# Mutating a nanobody against a ribonuclease P protein

The target was the protein component of ribonuclease P from Monoglobus, or possibly one domain of it: MKGIAVLKRNTDFRRLYRQGKSAVTSTLVVYAMPNRQGTDRLGLTAGKKVGCAVKRNRAKRRLRALFADYSIKRLSGSVKKSCDFVIVARAAAVDASPARLRADFETAVSKVIKAAGV

The starting binder was a nanobody (VHH) of 124 residues: QVQLVESGGGLVQAGDSLTLSCAASGRTSDVFYMGWFRQHPGKEREFVASIHTEVDFTYYADSVKGRFTISRDDVKNMVYLQMNSLKPEDTAVYYCAATKTPPAKLGAGYYDYWGQGTQVTVSS

Co-folded model of the target and the binder:
């Protein structure tokens, strides 16, 4: 729907892995840290443990959809400092129920945003 | 609930190569970083290298960058440290360590699980 700015560079992912606030769930890991870009940016990844390219792409699509909904809510709240996010799909993200994946996503993003003070 | 067992230490000559192995067992699904630390006589443990268990991300101490390579075998739950161009100052007890908490941290205090260590001695 509306464009989500994307983290493209490996150095951006490495910075989040190194220095970002994080939260782990059974289906995903979220990293976040404030940025100075004026807009949220999203990096999505799935490692080889998720499986083949089809499964990895499925997991990423599911997480992108959840982030799109979340991003709209953040803009509506009109309060926050913009953040960079990296979301890592774990193997269970491929076939977890929609309810479980959403619950894990919401738990993880809430924790990292609180930890980052935004 | 995670046990770590190092192997592969020994006595080598300067310039030689050596590979350390770390076997992880127990609830390894909770581990998100594994790494190597080393302890020189009379000093505190210092960071050597770390590897993320979910994504392709490694990090090295400046003193070993370009000479050491950390890698993993997810099927066997093994982490390796390939040490090339060894120097006498690399002499230390090497420890495998693991943590449940991303992101990667360099301090030993951030790691939850430790092996008992393996001695590496590099003679000149």
């Amino acid at each position: 729907m509306k464009g989500i700015a994307v983290l493209k560079r490996n150095t951006d992912f490495r910075r989040l892995y190194r220095q970002g606030k994080s939260a782990v769930t059974s289906t995903l890991v979220v990293y976040a840290m404030p940025n100075r870009q004026g807009t949220d940016r999203l990096g999505l990844t799935a490692g080889k443990k998720v499986g083949c390219a089809v499964k990895r792409n499925r997991a990423k699509r599911r997480l992108r959809a959840l982030f799109a909904d979340y991003s709209i809510k953040r803009l509506s709240g009109s309060v926050k400092k913009s953040c960079d996010f990296v979301i890592v799909a774990r193997a269970a993200a491929v076939d977890a129920s929609p309810a479980r994946l959403r619950a894990d996503f919401e738990t993880a993003v809430s924790k990292v945003i609180k930890a980052a003070g935004v | 609930q995670v046990q770590l067992v190092e192997s592969g230490g020994g006595l080598v000559q300067a310039g030689d190569s050596l590979t350390l192995s770390c076997a992880a067992s127990g609830r390894t699904s909770d581990v998100f970083y594994m790494g190597w630390f080393r302890q020189h006589p009379g000093k505190e443990r210092e960071f050597v290298a770390s590897i993320h268990t979910e994504v392709d991300f490694t990090y090295y101490a400046d003193s070993v960058k370009g000479r050491f390579t950390i890698s993993r075998d997810d099927v066997k739950n093994m982490v390796y440290l390939q040490m090339n161009s060894l120097k006498p100052e690399d002499t230390a007890v090497y420890y495998c360590a693991a943590t449940k908490t991303p992101p990667a941290k360099l301090g030993a205090g951030y790691y939850d699980y430790w092996g008992q260590g393996t001695q590496v001695t590099v003679s000149s």

Residues are numbered sequentially along each chain, not by an antibody scheme. All structures and binding outcomes here are computational predictions, and none was measured.

The site combined a helical stretch of the target, carrying R14, Y17 and R18, with strand residues including S22, V24, Y31 and V88. The basic target residues K49 and R90 also belonged to it.

In the starting model, binder F32 in CDR1 lay against target V24 and R90. In CDR2, H52 hydrogen-bonded to target Y31, E54 formed a salt bridge with target R90, and V55 and F57 rested on target Y17. CDR3 residues 102 to 104 ran past target S22, Y17 and R18. Each step below mutated the best design so far, called the incumbent, and was compared with it.

## Step 1: A104M

A104M, in CDR3, was predicted to be advantageous and gave a new incumbent. The alanine had been held by a hydrogen bond between its backbone and that of target Y17. Methionine kept this bond and also packed against target R18, while binder F57 lost its own contact with that arginine.

Arginine has a stretch of hydrocarbon beneath its charged tip. A flexible nonpolar side chain can lie along it, which probably explains the gain.

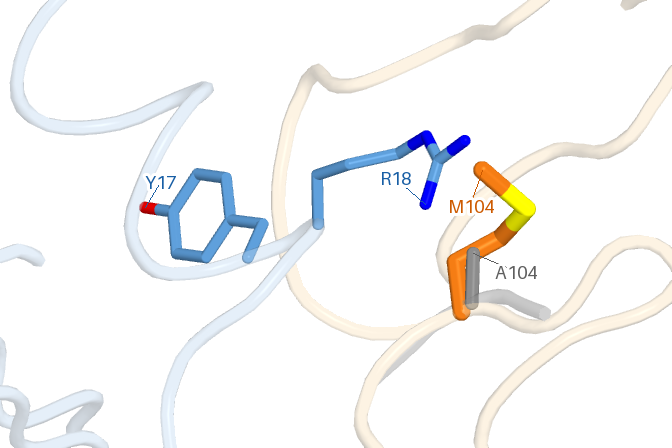
A104M is shown with the old side chain in gray, the new one in orange, and target Y17 and R18 in blue. Here and below, any dashes link polar atoms that lie close in one sampled model; the text follows the consensus of the predictions, so the two can differ.

## Step 2: S29E

The CDR1 mutation S29E was predicted to be tolerated, with no real gain, so the incumbent stayed. Serine and glutamate both hydrogen-bonded to target R90 through the backbone, an interaction that needs no particular side chain.

Nearby contacts shifted. Binder D30 took over the salt bridge to target R90 from E54, which gained a backbone bond with target K48. Binder T53 and D74 lost their contacts with target K49. These exchanges appeared to cancel out.

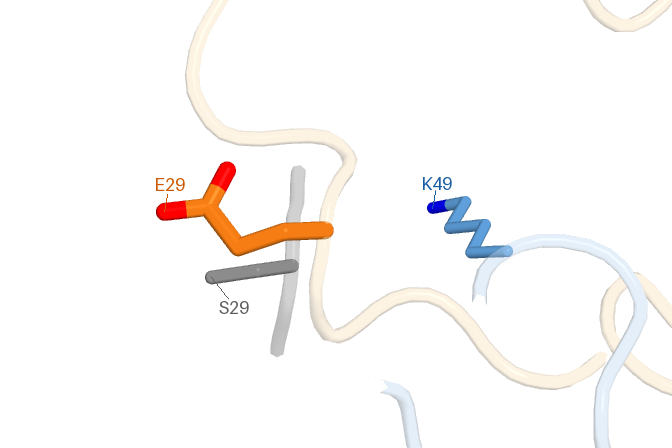
S29E is shown with target K49.

## Step 3: V55R, F57Y, P102A and L106A

Together, V55R and F57Y in CDR2 and P102A and L106A in CDR3 were predicted to be severely damaging, and the variant was dropped. In the incumbent, V55 had packed on target Y17 and V88, F57 on target R14 and Y17, and P102 on target V24 and Y31. L106 had only grazed target R18.

The variant could not be placed reliably on the target, so there were no new contacts to compare. Putting an arginine into a nonpolar contact on a basic protein was a plausible problem, but no single mutation could be blamed.

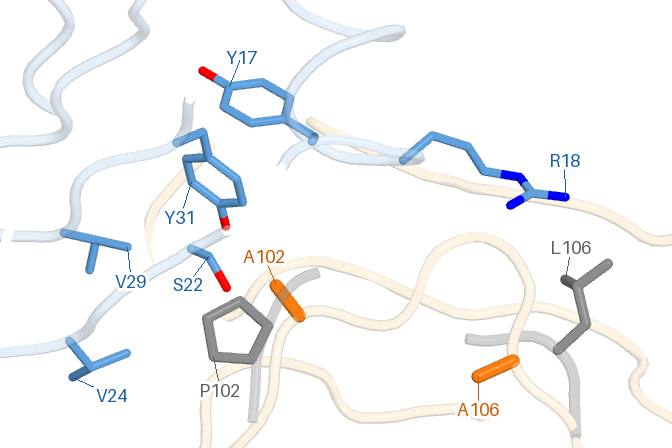
P102A and L106A are shown with the variant laid onto the earlier design's pose, near target Y17, R18, V24 and Y31.

## Step 4: E54Y

The prediction for E54Y, in CDR2, was damaging, and glutamate was retained. Tyrosine gave up the salt bridge to target R90 and instead packed against target K49 and R90. Binder D30 picked up a salt bridge to that arginine, and binder V55 gained contact with target T45.

The added contacts did not make up for the change. An acid probably suited this position, beside two positive charges, better than a bulky neutral ring.

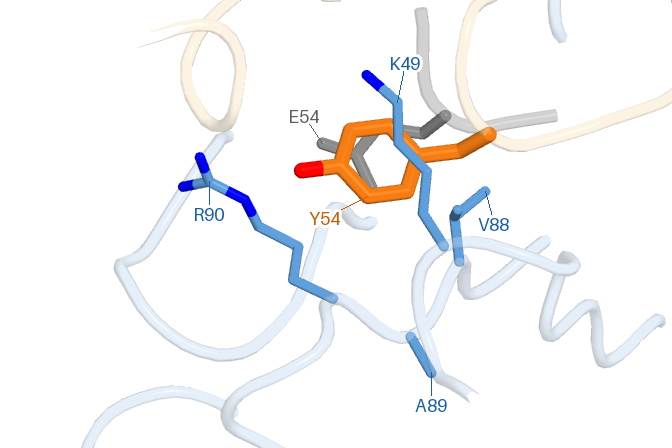
E54Y is shown with target K49, V88, A89 and R90.

## Step 5: P102F

Placing phenylalanine in CDR3 with P102F was predicted to be damaging, and the incumbent stood. Proline had packed on target V24 and Y31. Phenylalanine still reached Y31 but exchanged V24 for target S22.

The large ring may have fitted poorly against these strands, trading a nonpolar partner for a polar one.

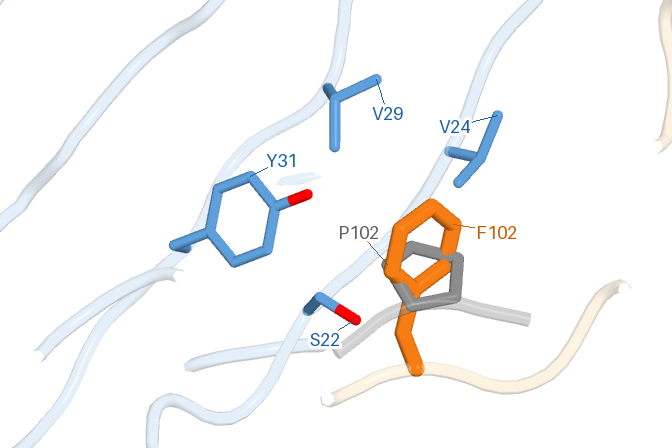
P102F is shown with target S22, V24, V29 and Y31.

## Step 6: P102A

P102A was predicted to be advantageous and was carried forward. Alanine lost the proline's contact with target V24, but it still packed on target Y31 and added a hydrogen bond to it through the binder backbone.

A small side chain may have let the loop settle closer to the tyrosine. Since alanine and phenylalanine both gave up V24, size seemed a better explanation of their difference than that contact. P102A had also been part of step 3, which shows how a combination can hide a useful mutation.

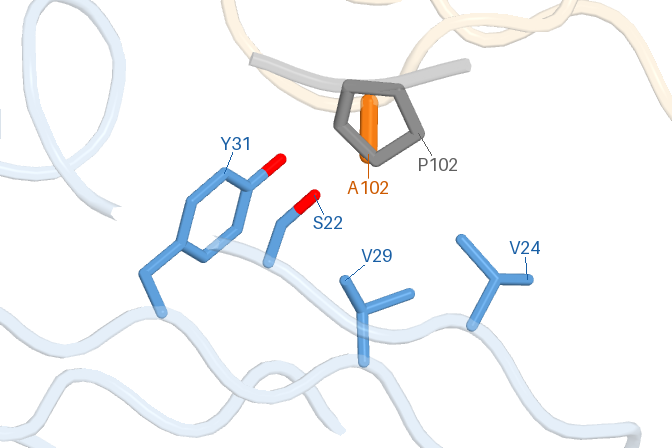
P102A is shown with target S22, V24, V29 and Y31.

## Step 7: H52F

In CDR2, H52F came out as advantageous in the prediction and joined the incumbent. Histidine had hydrogen-bonded to target Y31. Phenylalanine could not do so, but it packed against both target Y17 and Y31. Elsewhere, binder D30 gained a salt bridge to target R90, and binder V55 lost contact with target V88.

With these neighbors, contact with two aromatic rings apparently outweighed the polar bond.

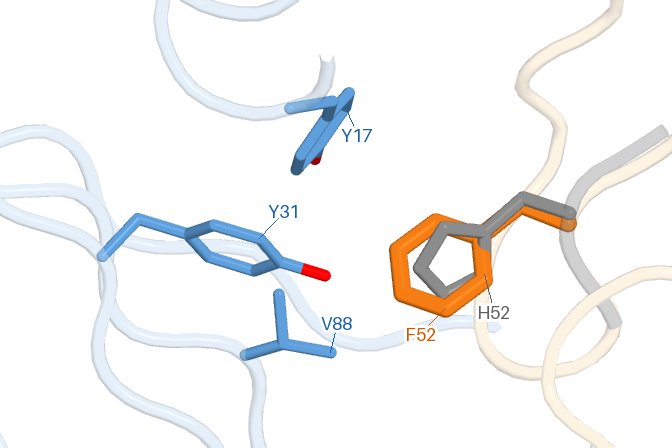
H52F is shown with target Y17, Y31 and V88.

## Step 8: Y33W

Enlarging a CDR1 ring with Y33W was predicted to be advantageous, and this variant became the incumbent. The tyrosine had by then been making only faint contact with target Y17 and Y31, whereas tryptophan packed on Y17. Its broader ring probably spanned a gap.

The surroundings adjusted too. Binder V55 moved from target Y17 to A46 and G47, and binder F57 reached target N10. The salt bridge from binder D30 to target R90 disappeared, as did the contact of binder F32 with target V29.

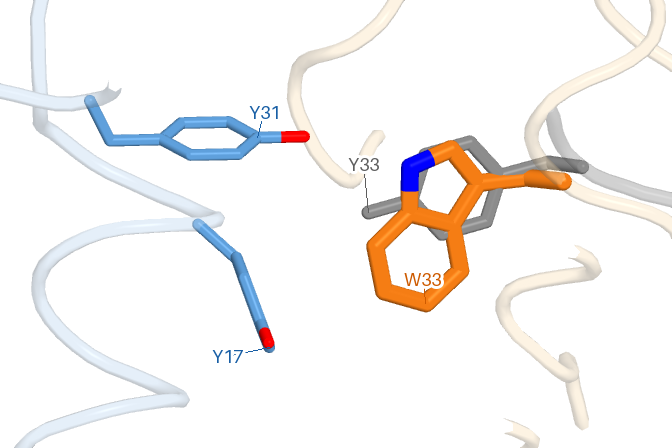
Y33W is shown with target Y17 and Y31.

## Step 9: T53E

T53E, in CDR2, was predicted to be damaging and was discarded. Threonine had only brushed target K49, and glutamate did no more, forming no salt bridge. Meanwhile, framework residue D74 lost its salt bridge to that lysine, although binder F32 regained target V29.

The new acid may have disturbed an existing charge pair without replacing it. Being near a lysine was not enough to make a glutamate useful.

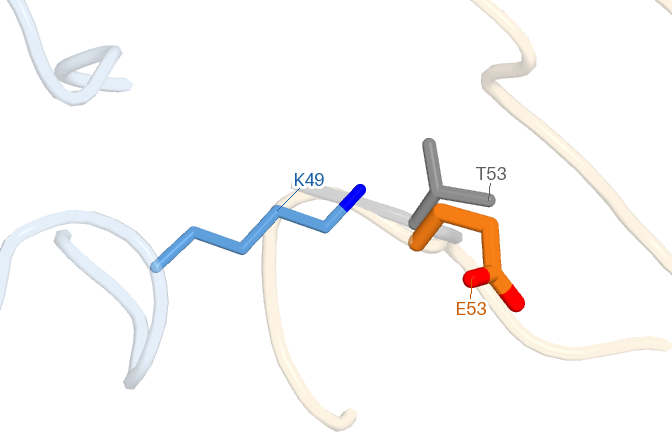
T53E is shown with target K49.

## Step 10: P103T

The CDR3 mutation P103T was predicted to be tolerated but no improvement, so proline stayed. It had sat loosely against target Y17, S22 and Y31. Threonine packed on target R18 and used its hydroxyl to hydrogen-bond to target S22.

However, binder A102 no longer packed on target Y31. That loss next door may have offset the new interactions.

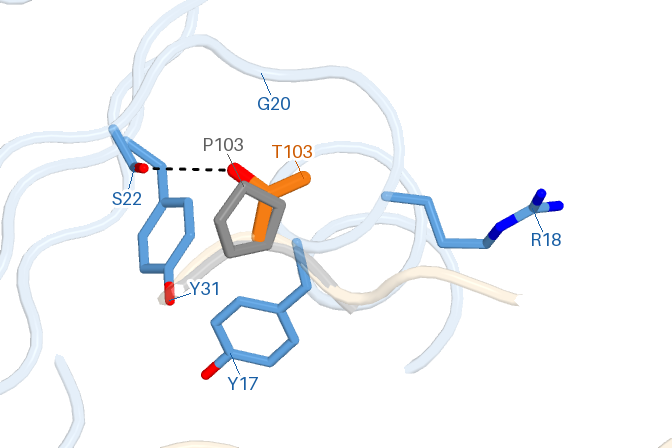
P103T is shown with target Y17, R18, G20, S22 and Y31.

## Step 11: F52H, D56P, F57L and A102P

Combining F52H, D56P and F57L in CDR2 with A102P in CDR3 was predicted to be severely damaging, and the incumbent was kept. F52 had packed on target Y17, Y31 and V88, while histidine made only glancing contact with the tyrosines. Leucine at 57 kept target R14 and Y17 but lost N10 and F13. Proline at 56 grazed target K48, where aspartate had had no steady partner.

Proline at 102 kept the bond to target Y31 and added contact with target S22 and V24, so that bond alone could not explain alanine's earlier advantage. Among other shifts, binder F32 and E54 stopped packing on target R90. The variant reversed two favorable mutations and may have strained CDR2 with a proline, but these effects could not be separated.

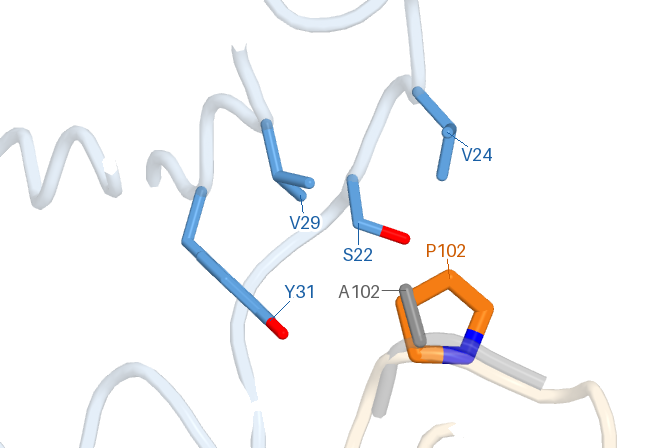
A102P is shown with target S22, V24, V29 and Y31.

## Step 12: S29T, F32L, E54D and Y59E

The set of S29T and F32L in CDR1 with E54D and Y59E in CDR2 was predicted to be damaging and was not adopted. Threonine at 29 made a backbone hydrogen bond to target R90, which serine had scarcely contacted in this incumbent. Leucine at 32 kept target V24 but lost R90. Aspartate at 54 preserved the salt bridge to R90 without the glutamate's packing.

Glutamate at 59 packed on target R14, as tyrosine had, and added a salt bridge to it. Binder K65 also no longer lay close to that like charge. Thinner packing around target R90 might have outweighed these electrostatic gains, though the cause remained uncertain.

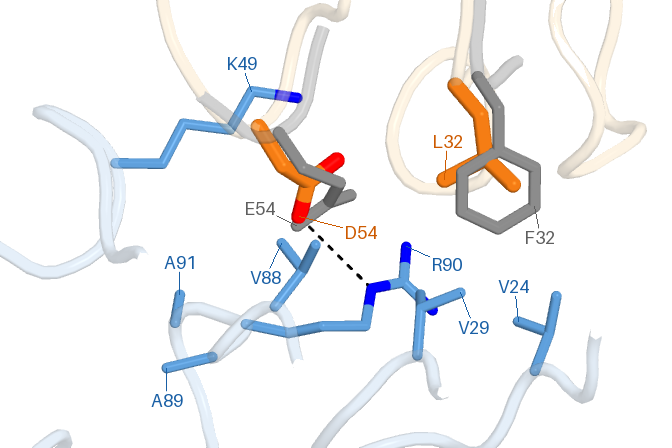
E54D and F32L are shown with target V24, V29, K49 and R90.

## Step 13: F52H, F57A, P103T and G109R

F52H and F57A in CDR2, together with P103T and G109R in CDR3, were predicted to be advantageous, and all four entered the incumbent. Histidine traded the phenylalanine's packing for a hydrogen bond to target Y31. Alanine at 57 kept only target Y17, giving up N10, F13 and R14. Neither glycine nor arginine at 109 had a steady target contact.

Threonine at 103, replacing the loosely placed proline, packed on target R18 and hydrogen-bonded to the backbone of target G20. It also bonded to target S22 through both side chain and backbone. Elsewhere, binder T53 gained a backbone bond to target K49, F32 regained target V29, and V55 returned to target Y17 from A46 and G47. Binder K65 was no longer near target R14.

P103T alone had been neutral, and F52H undid an earlier gain. The benefit therefore probably depended on the combination, perhaps because a smaller residue at 57 let the loops sit differently.

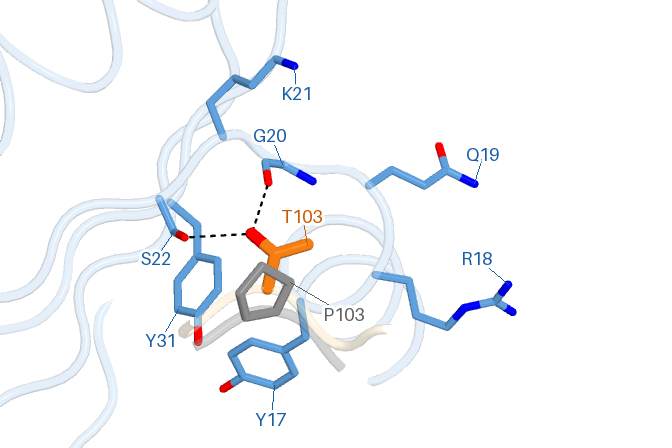
P103T is shown with target Y17, R18, G20, S22 and Y31.

## Step 14: M104L

With M104L, the predicted result was a tolerated, essentially neutral change, and methionine remained. Leucine preserved the backbone bond with target Y17 and the packing on target R18. It added a backbone hydrogen bond to R18, which brought no evident benefit. Either sizeable nonpolar side chain seemed able to cover the arginine.

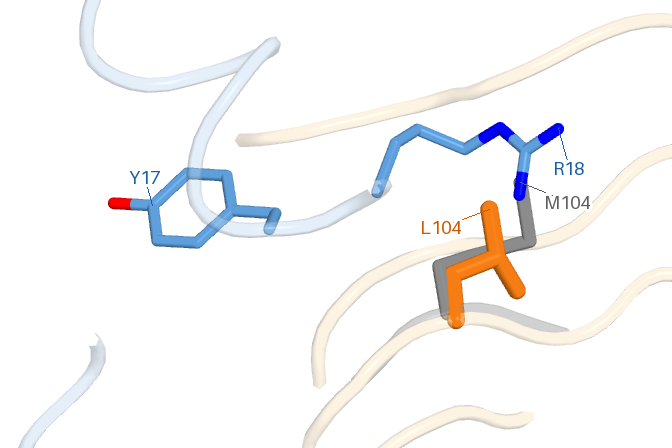
M104L is shown with target Y17 and R18.

## Step 15: M104P

M104P was predicted to be severely damaging and was rejected. The backbone bond with target Y17 vanished, and packing on target R18 dwindled to a slight touch. Binder T103 also lost its backbone bond to target S22, while binder V55 gained target V88.

Unlike alanine, methionine and leucine, proline has no backbone NH to donate, and its ring restricts the loop's shape. Both properties probably contributed.

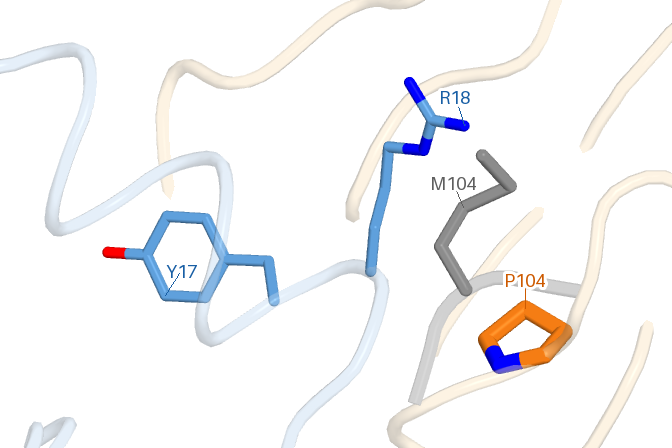
M104P is shown with target Y17 and R18.

## Step 16: S29W

Tryptophan in CDR1, introduced by S29W, was predicted to be tolerated without improving on the incumbent, which kept its serine. The backbone hydrogen bond to target R90 persisted, and the ring found no new partner. As with glutamate in step 2, the side chain at this position seemed to matter little.

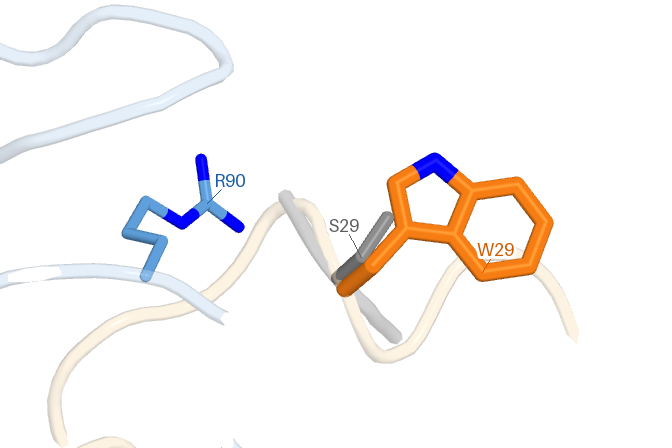
S29W is shown with target R90.

## Step 17: F32L

On its own, F32L was predicted to be tolerated, about level with the incumbent, and was not taken up. Phenylalanine had packed on target V24, V29 and R90, while leucine retained only V24. Covering that valine may have been the position's main contribution. The result also suggested that F32L alone did not account for the damage in step 12, although the background had since changed.

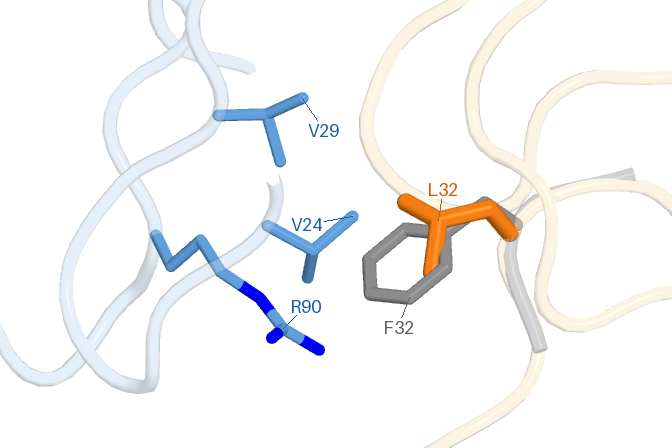
F32L is shown with target V24, V29 and R90.

## The final design

The best design overall came from step 13: QVQLVESGGGLVQAGDSLTLSCAASGRTSDVFWMGWFRQHPGKEREFVASIHTEVDATYYADSVKGRFTISRDDVKNMVYLQMNSLKPEDTAVYYCAATKTATMKLGARYYDYWGQGTQVTVSS

It differed from the start by Y33W, F57A, P102A, P103T, M104 in place of A104, and G109R, with position 52 back at histidine. It was predicted to bind far better than the starting nanobody, and its interface was modelled with confidence.

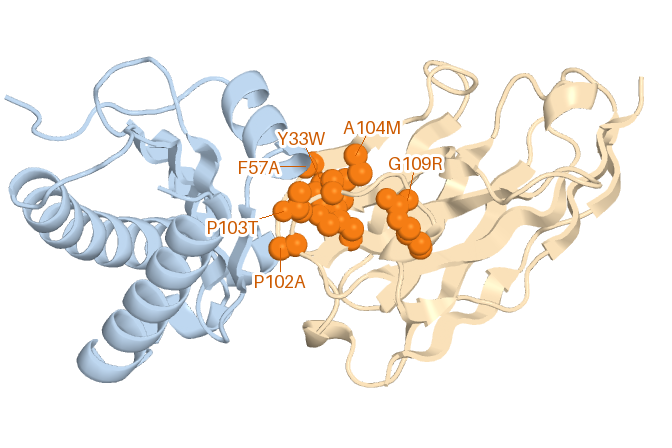
The final complex is shown with the target in pale blue, the binder in pale orange, and the side chains that differ from the start as orange spheres.

## What the predictions favor at this site

The predictions favored a binder built around target Y17, R18 and Y31. In CDR3, that meant a small residue at 102 against target Y31 and a sizeable nonpolar one, methionine or leucine, at 104 along target R18. Position 104 also needed its backbone free to bond with target Y17. Threonine at 103 supplied hydrogen bonds to target G20 and S22, but it was part of a gain only in combination.

Tryptophan was favored at binder position 33, covering target Y17 alongside V55 and A57. Position 52 could meet target Y31 with phenylalanine or histidine, depending on its neighbors. Toward the basic residues, the models favored glutamate at 54 facing target R90, with T53 and framework D74 left in place at target K49. Position 32 accepted either phenylalanine or leucine over target V24, and position 29 was permissive.

The changes to avoid were proline at 104, a bulky ring at 102 or 54, and glutamate at 53. Although the site was rich in positive charge, no variant that added an acid was predicted to bind better.